Minibinder variants against a bacterial four helix bundle protein

The target is a bacterial four helix bundle protein: MNLEELEVYQLSMEFGENIWNIVAKWNYFEKDTVGKQLVKSADSIAANLSEGFGRYFYKENRQFCYYSRGSLFEARTWITKAHNRKLINENDFNKFIESLDYIGKKLNNYIKSIGKNQ

The starting binder, which is the first reference, is: MDEIIKLFKEAIDELEEKGAPEYGYWKVVYNFYLEAKASGNIELLFEKIKEMFDDDDFSDDDVEELLDDMVEDAKKILEKKKKQ

Predicted complex (target, then binder):
Amino acid sequence: MNLEELEVYQLSMEFGENIWNIVAKWNYFEKDTVGKQLVKSADSIAANLSEGFGRYFYKENRQFCYYSRGSLFEARTWITKAHNRKLINENDFNKFIESLDYIGKKLNNYIKSIGKNQ
Amino acid sequence: MDEIIKLFKEAIDELEEKGAPEYGYWKVVYNFYLEAKASGNIELLFEKIKEMFDDDDFSDDDVEELLDDMVEDAKKILEKKKKQ
């Protein structure tokens, strides 16, 4: 199986693109503060999955999946801050949260599949 | 706890400088350590990590292993820095 065939990776890549498209519309101050943090955390979800997928050892792969989980948690925080600061409307906020919750479930299931050999 | 907090802070600084994608994770867990220290309650650290995973199957033993792995990784990060 290729990395590109992994569903949680596909969802994470799509999430990152959706965040980029929203942040790209913001003014410079918003981009340089909230936007920078949100894009970085959102893109790190997939970036950490990619790092772990190339590892031979379960433990190393699992560790990067944990890193991805942390990036997801951080992205949720920055989305909430962006919403509180009226940079994201209510409809988009709810869609992003639902997306992160779905990705989180897929990620947890993927992590369990890595750890089953122990 | 203070030794681990110092170790993680040093590793985080290195990860931030390099723009490493795992930086966010380290920062989140580091803040959980700071919260647990401030409250005097180590159980808060375990609770926060489990909340981050939002998985009923993530046990205290899983948290201990996760934290032990982070300590080992932090030492490797700092050892590589010294060799440069």

All structures and binding outcomes here are predictions, with no experiments behind them.

The first replacement is Met52→Phe, in binder helix 3, where the methionine rests against target Phe73 and its backbone hydrogen-bonds to target Arg69. Introducing it sharply decreases predicted affinity. No reliable binding mode emerges, perhaps because a rigid ring cannot fit where the flexible chain lies.

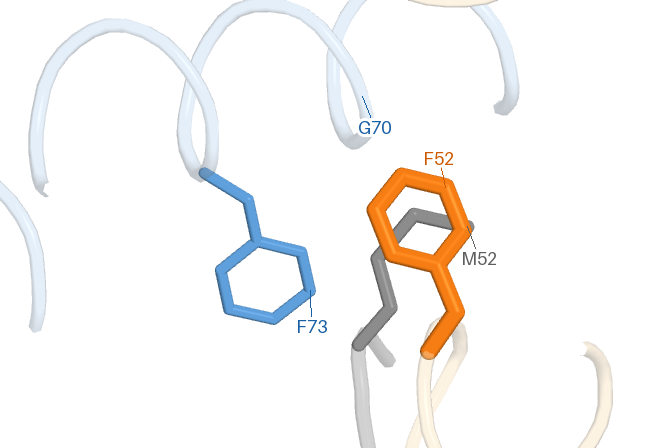
Met52→Phe beside target Gly70 and Phe73, with the old side chain gray, the new one orange and target residues blue. In every panel, a dashed line is a polar contact in that particular model; some don't hold up in repeat predictions, and the text doesn't count them.

Tyr23→Met replaces a helix 2 residue that only grazes target Lys40. It leaves an about equally good predicted binder, and the reference stays. Methionine also just brushes Lys40, suggesting the ring contributes little, while binder Asp54 gains a backbone hydrogen bond to target Asn108.

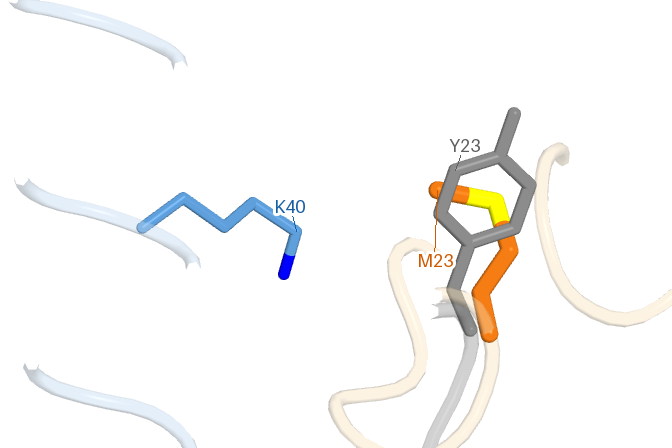
Tyr23→Met beside target Lys40.

Tyr23→Asp puts an acid at the same position near target Lys40. What follows for modelled binding is severe impairment. The complex becomes uncertain, which the tyrosine's faint contact does not explain, though aspartate's low helix propensity may contribute.

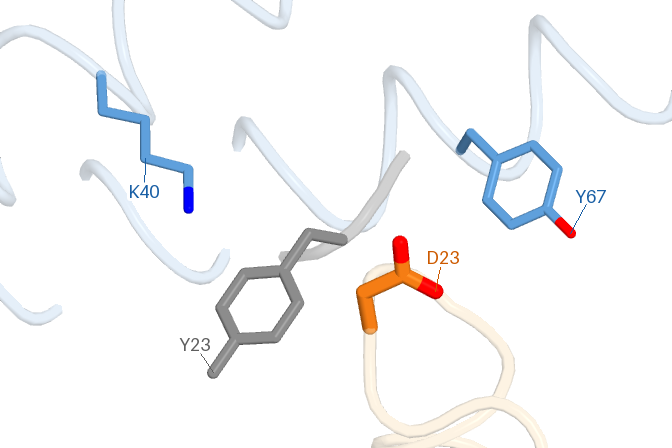
Tyr23→Asp with target Lys40 and Tyr67.

Met52→Glu charges the side chain lying against target Phe73. Introducing it greatly decreases computed affinity. The binder has no convincing placement, plausibly because burying a carboxylate against an aromatic face is costly.

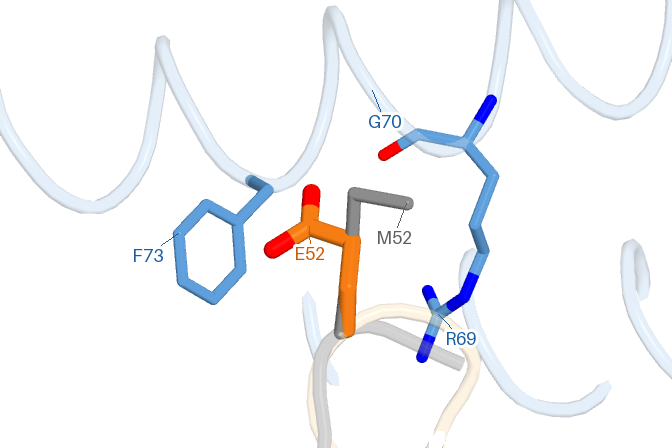
Met52→Glu, overlaid on the reference pose, with target Arg69, Gly70 and Phe73.

Phe58→Tyr adds a hydroxyl to a binder loop residue that contacts target Tyr66. It leaves a much weaker predicted binder, with no dependable docking. The hydroxyl may lack room or a hydrogen-bond partner.

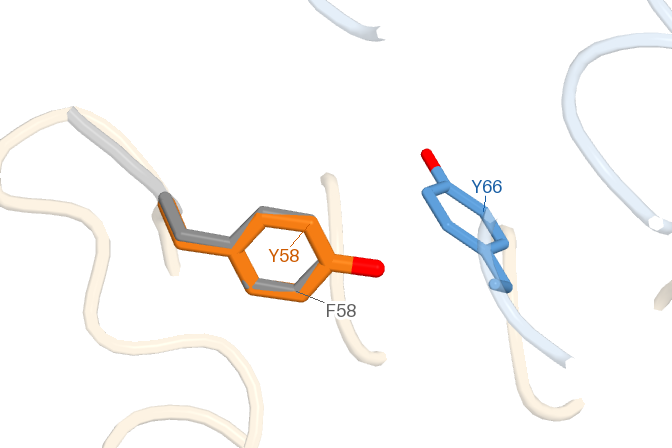
Phe58→Tyr, overlaid on the reference pose, with target Tyr66.

Tyr25→Ile removes a helix 2 ring lying across target Tyr66, Tyr67 and Gly70. Predicted binding is heavily impaired, and no clear complex forms. Glycine leaves a flat patch on a helix, which a ring probably covers better than a short branched chain.

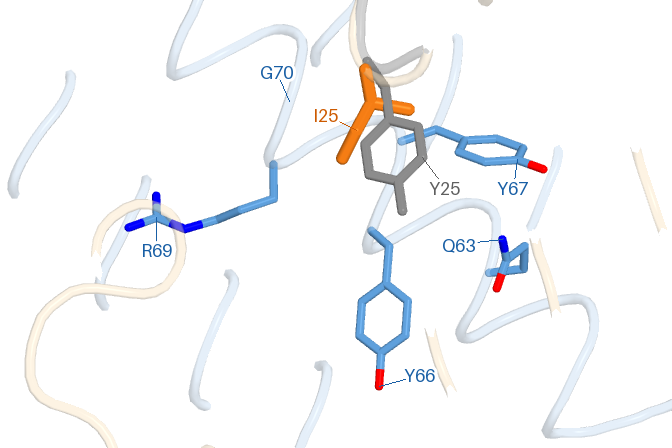
Tyr25→Ile, overlaid on the reference pose, with target Tyr66, Tyr67 and Gly70.

Phe53→Val shrinks a helix 3 residue whose ring touches target Tyr66 and Arg69 and whose backbone hydrogen-bonds to target Arg69 and Asn108. Introducing it increases predicted affinity, and this variant becomes the reference. Valine keeps the Tyr66 contact and the backbone bonds. Binder Met52 now reaches target Gly70, and binder Asp54 gains a salt bridge to Arg69 and a backbone bond to Asn108. The smaller side chain may let this stretch settle closer.

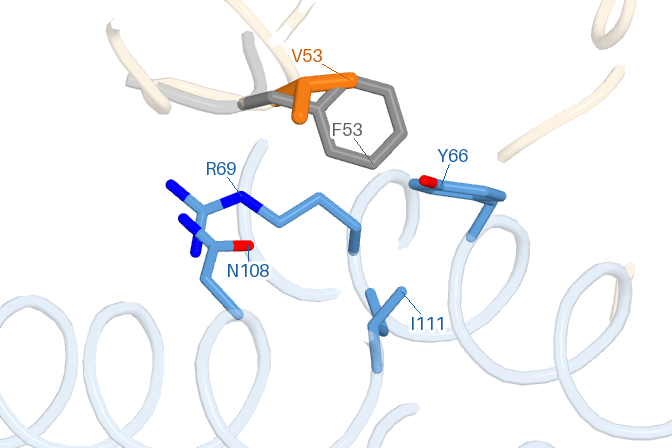
Phe53→Val with target Tyr66, Arg69, Asn108 and Ile111.

Tyr25→Phe takes the hydroxyl off the ring covering target Tyr66, Tyr67 and Gly70. It leaves a weaker binder in the prediction. The ring keeps those contacts, but binder Pro21 loses a backbone hydrogen bond to target Ser44 and binder Val53 parts from Tyr66. The hydroxyl may help set the binder's seating.

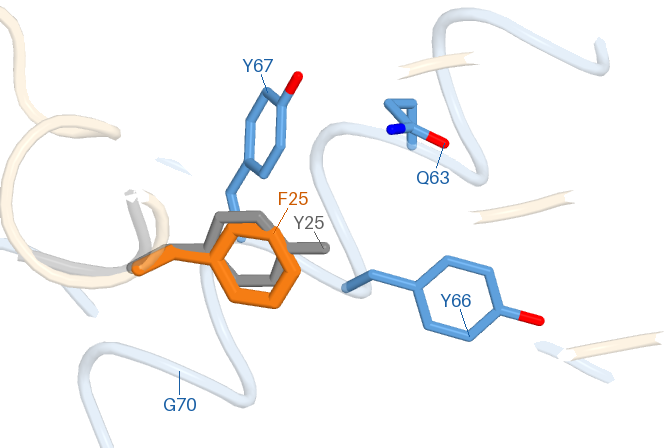
Tyr25→Phe with target Gln63, Tyr66, Tyr67 and Gly70.

Leu66→Ala trims a binder helix 4 side chain that leans on target Tyr66. A large impairment of computed binding follows, with no trustworthy placement. Alanine is probably too short to complete the nonpolar surroundings of that ring.

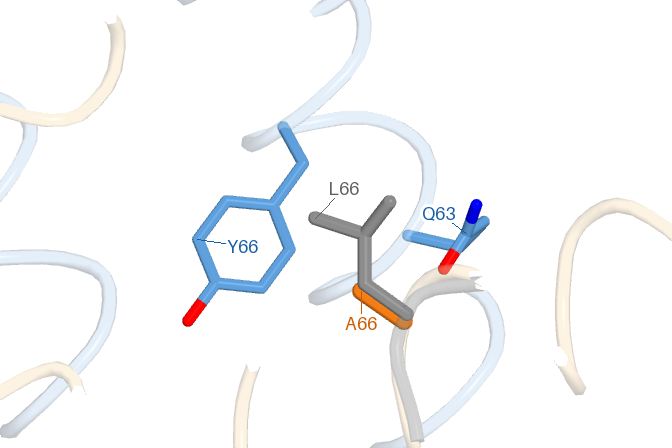
Leu66→Ala, overlaid on the reference pose, with target Gln63 and Tyr66.

Gly24→Phe adds a ring in helix 2, where glycine scarcely reaches target Glu74. Introducing it increases modelled affinity, so it joins Val53 in the reference. The ring lies against target Lys40, Ser41, Ser44 and Glu74, and binder Lys27 gains a salt bridge to Glu74. Covering this unused surface probably outweighs the loss of binder Pro21's backbone bond to Ser44, and replacing glycine may also steady the helix.

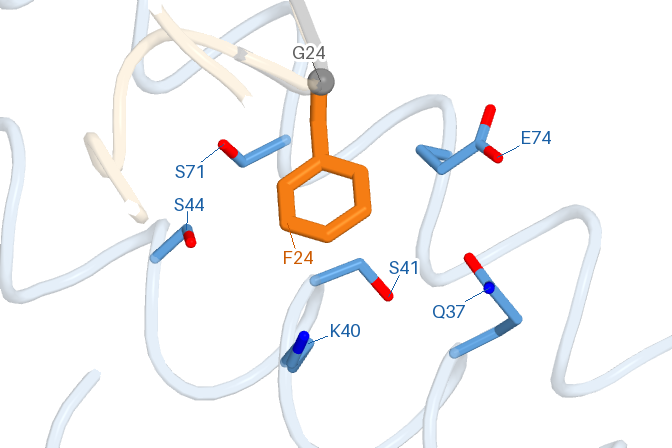
Gly24→Phe with target Lys40, Ser41, Ser44 and Glu74.

Tyr25→Lys swaps the ring over target Tyr66, Tyr67 and Gly70 for a flexible, charged chain. It leaves a far weaker predicted binder that docks in no definite way. Lysine presumably cannot supply the broad face of a ring.

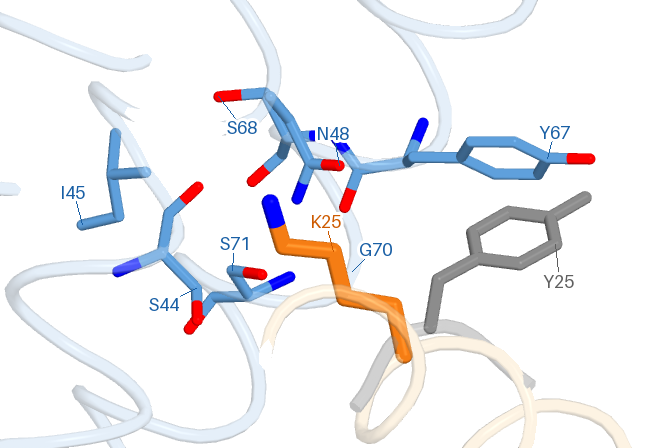
Tyr25→Lys, overlaid on the reference pose, with target Ser44, Asn48, Tyr67 and Gly70.

Tyr25→Arg offers the same target patch a planar, charged group. Expected binding is severely impaired, and the placement is again unresolved. Flatness alone seems insufficient, probably because the charge must shed water to enter.

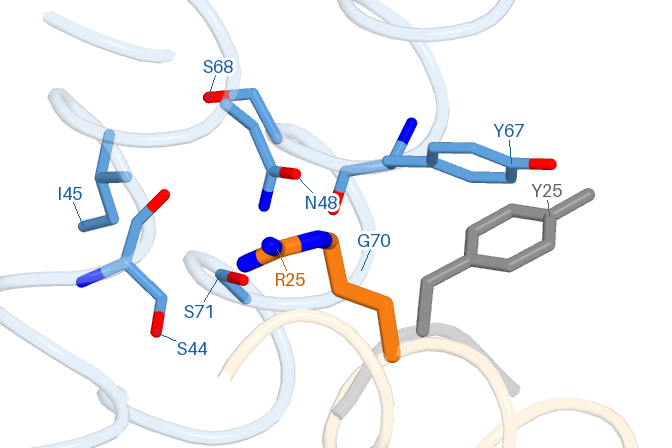
Tyr25→Arg, overlaid on the reference pose, with target Ser44, Asn48, Tyr67 and Gly70.

Phe24→Met replaces the ring against target Lys40, Ser41, Ser44 and Glu74. Introducing it greatly decreases predicted affinity. Methionine keeps all but Ser44, which binder Pro21 also leaves. The binder's Lys27 salt bridge and its Val53 contact with target Tyr66 disappear, although binder Glu22 reaches target Phe64. A broad, rigid ring may brace the interface better.

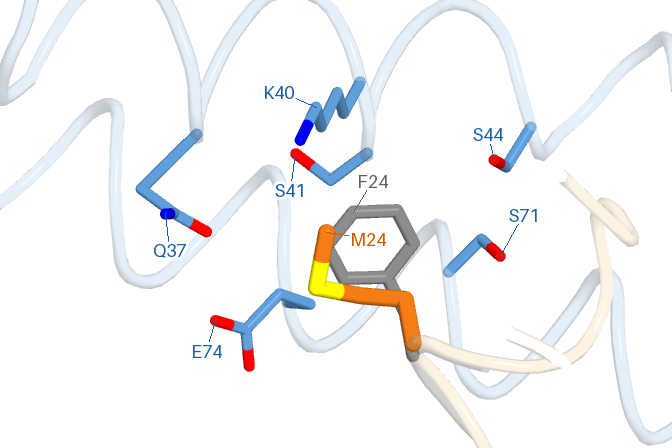
Phe24→Met with target Lys40, Ser41, Ser44 and Glu74.

Leu66→Phe enlarges the binder side chain touching target Tyr66. It leaves a much weaker binder as modelled, without a credible complex. Since alanine also fares badly, the space seems to suit leucine's size and shape.

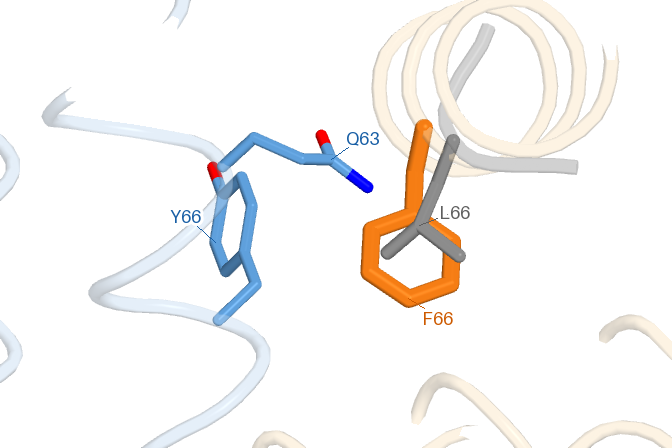
Leu66→Phe with target Gln63 and Tyr66.

Met52→Leu puts a branched chain where methionine now contacts target Gly70 and Phe73. Predicted binding suffers badly. Leucine keeps Phe73 and the backbone bond to target Arg69, but rests on Arg69 instead of Gly70. Binder Val53 loses its bond to target Asn108, and binder Asp57 its salt bridge to target Lys112. Branching may displace the neighbouring loop.

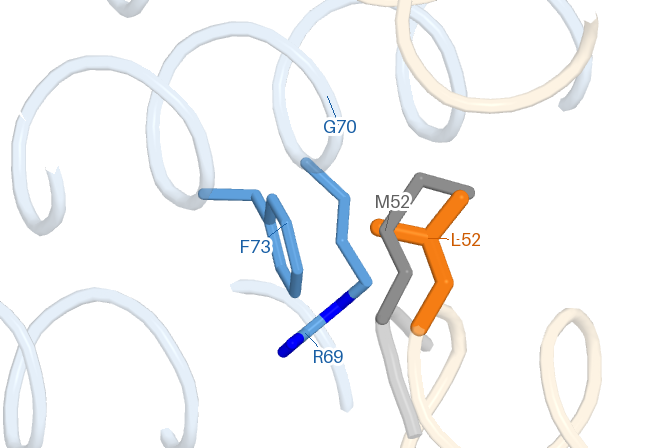
Met52→Leu with target Arg69, Gly70 and Phe73.

Lys27→Tyr replaces the helix 2 lysine paired with target Glu74. Introducing it sharply decreases computed affinity. Tyrosine finds no lasting contact, and binder Glu65 loses a salt bridge to target Lys59. Losing a positive charge near Glu74 may be part of the cause.

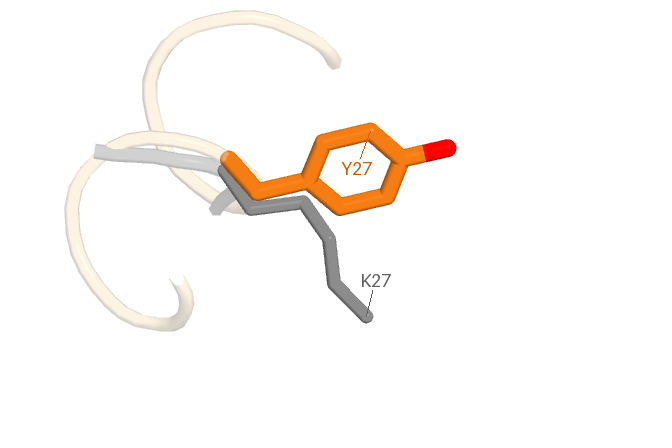
Lys27→Tyr, with the old binder overlaid on the new pose and no target residue close enough to draw.

Asp55→Thr neutralises a binder loop residue that forms a salt bridge with target Lys112. It leaves a far weaker predicted binder with no settled position. Threonine cannot form that ion pair and may also reshape the loop.

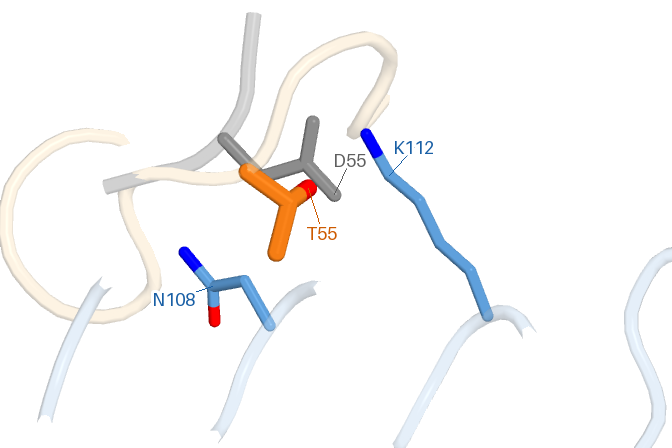
Asp55→Thr, overlaid on the reference pose, with target Asn108 and Lys112.

Trp26→Phe reduces a helix 2 aromatic that sits against target Tyr67. What follows for predicted binding is enhancement, and the replacement is carried forward. Phenylalanine keeps Tyr67, while binder Lys27 loses its bridge to target Glu74 and binder Met52 its contact with target Gly70. These contacts do not explain the gain, though the smaller ring may fit more easily.

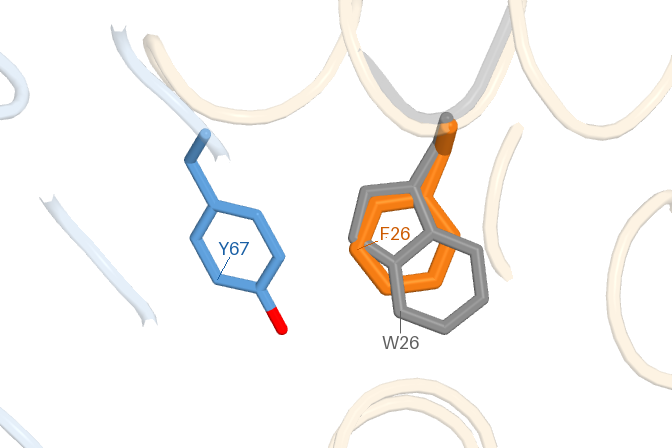
Trp26→Phe beside target Tyr67.

Phe32→Met replaces a helix 2 ring resting on target Phe73. Introducing it greatly decreases expected affinity. Methionine makes no stable target contact, and the return of the binder's Lys27 salt bridge does not compensate, suggesting that ring-to-ring packing matters more.

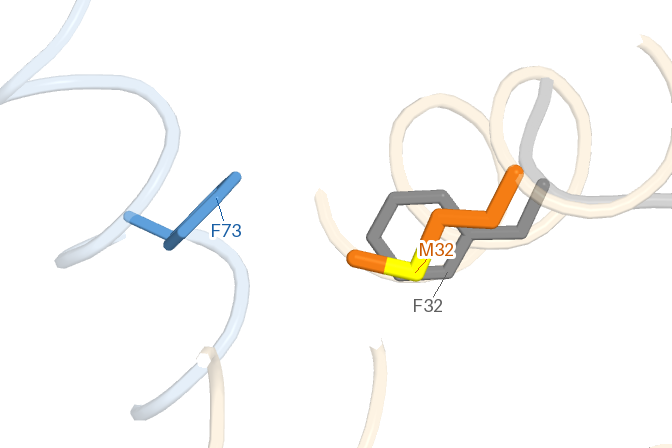
Phe32→Met beside target Phe73.

The best design combines Phe53→Val, Gly24→Phe and Trp26→Phe, and is predicted to bind far better than the start: MDEIIKLFKEAIDELEEKGAPEYFYFKVVYNFYLEAKASGNIELLFEKIKEMVDDDDFSDDDVEELLDDMVEDAKKILEKKKKQ

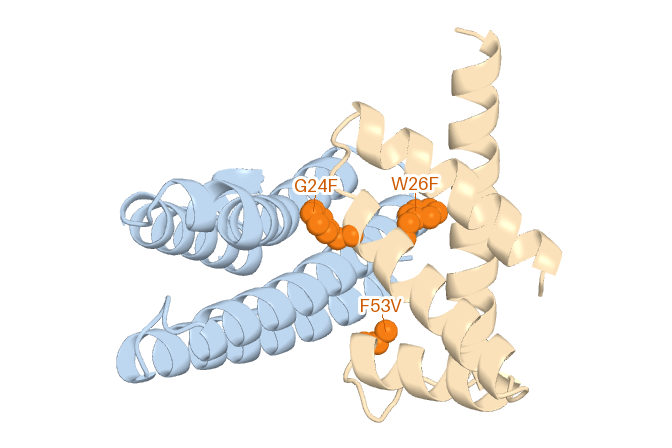
The final complex, with the target pale blue, the binder pale orange and side chains that differ from the start as orange spheres.

The predictions favor a binder that covers target Tyr66, Tyr67, Gly70 and Phe73 with closely fitted, largely nonpolar side chains. On binder helix 2 they favor aromatics: phenylalanine at 24 between target Lys40, Ser44 and Glu74, tyrosine at 25 over Gly70, phenylalanine rather than tryptophan at 26 against Tyr67, and phenylalanine at 32 against Phe73. Elsewhere on the binder they favor unbranched methionine at 52, with compact Val53, Phe58 and Leu66 gathered around target Tyr66.

Polar contacts surround this core. The binder backbone at 52 to 54 hydrogen-bonds to target Arg69 and Asn108, and binder Asp55, Glu65 and Asp69 pair with target Lys112, Arg62 and Lys59, respectively. Of these acids only Asp55 is tested, and the predictions favor keeping it. They also prefer lysine to tyrosine at binder position 27, although its salt bridge is absent from the best design. They disfavor charge at binder positions 25 and 52, aspartate at 23, a hydroxyl on Phe58, a branched or aromatic residue at 52, resizing Leu66, and giving up the rings at 24, 25 or 32.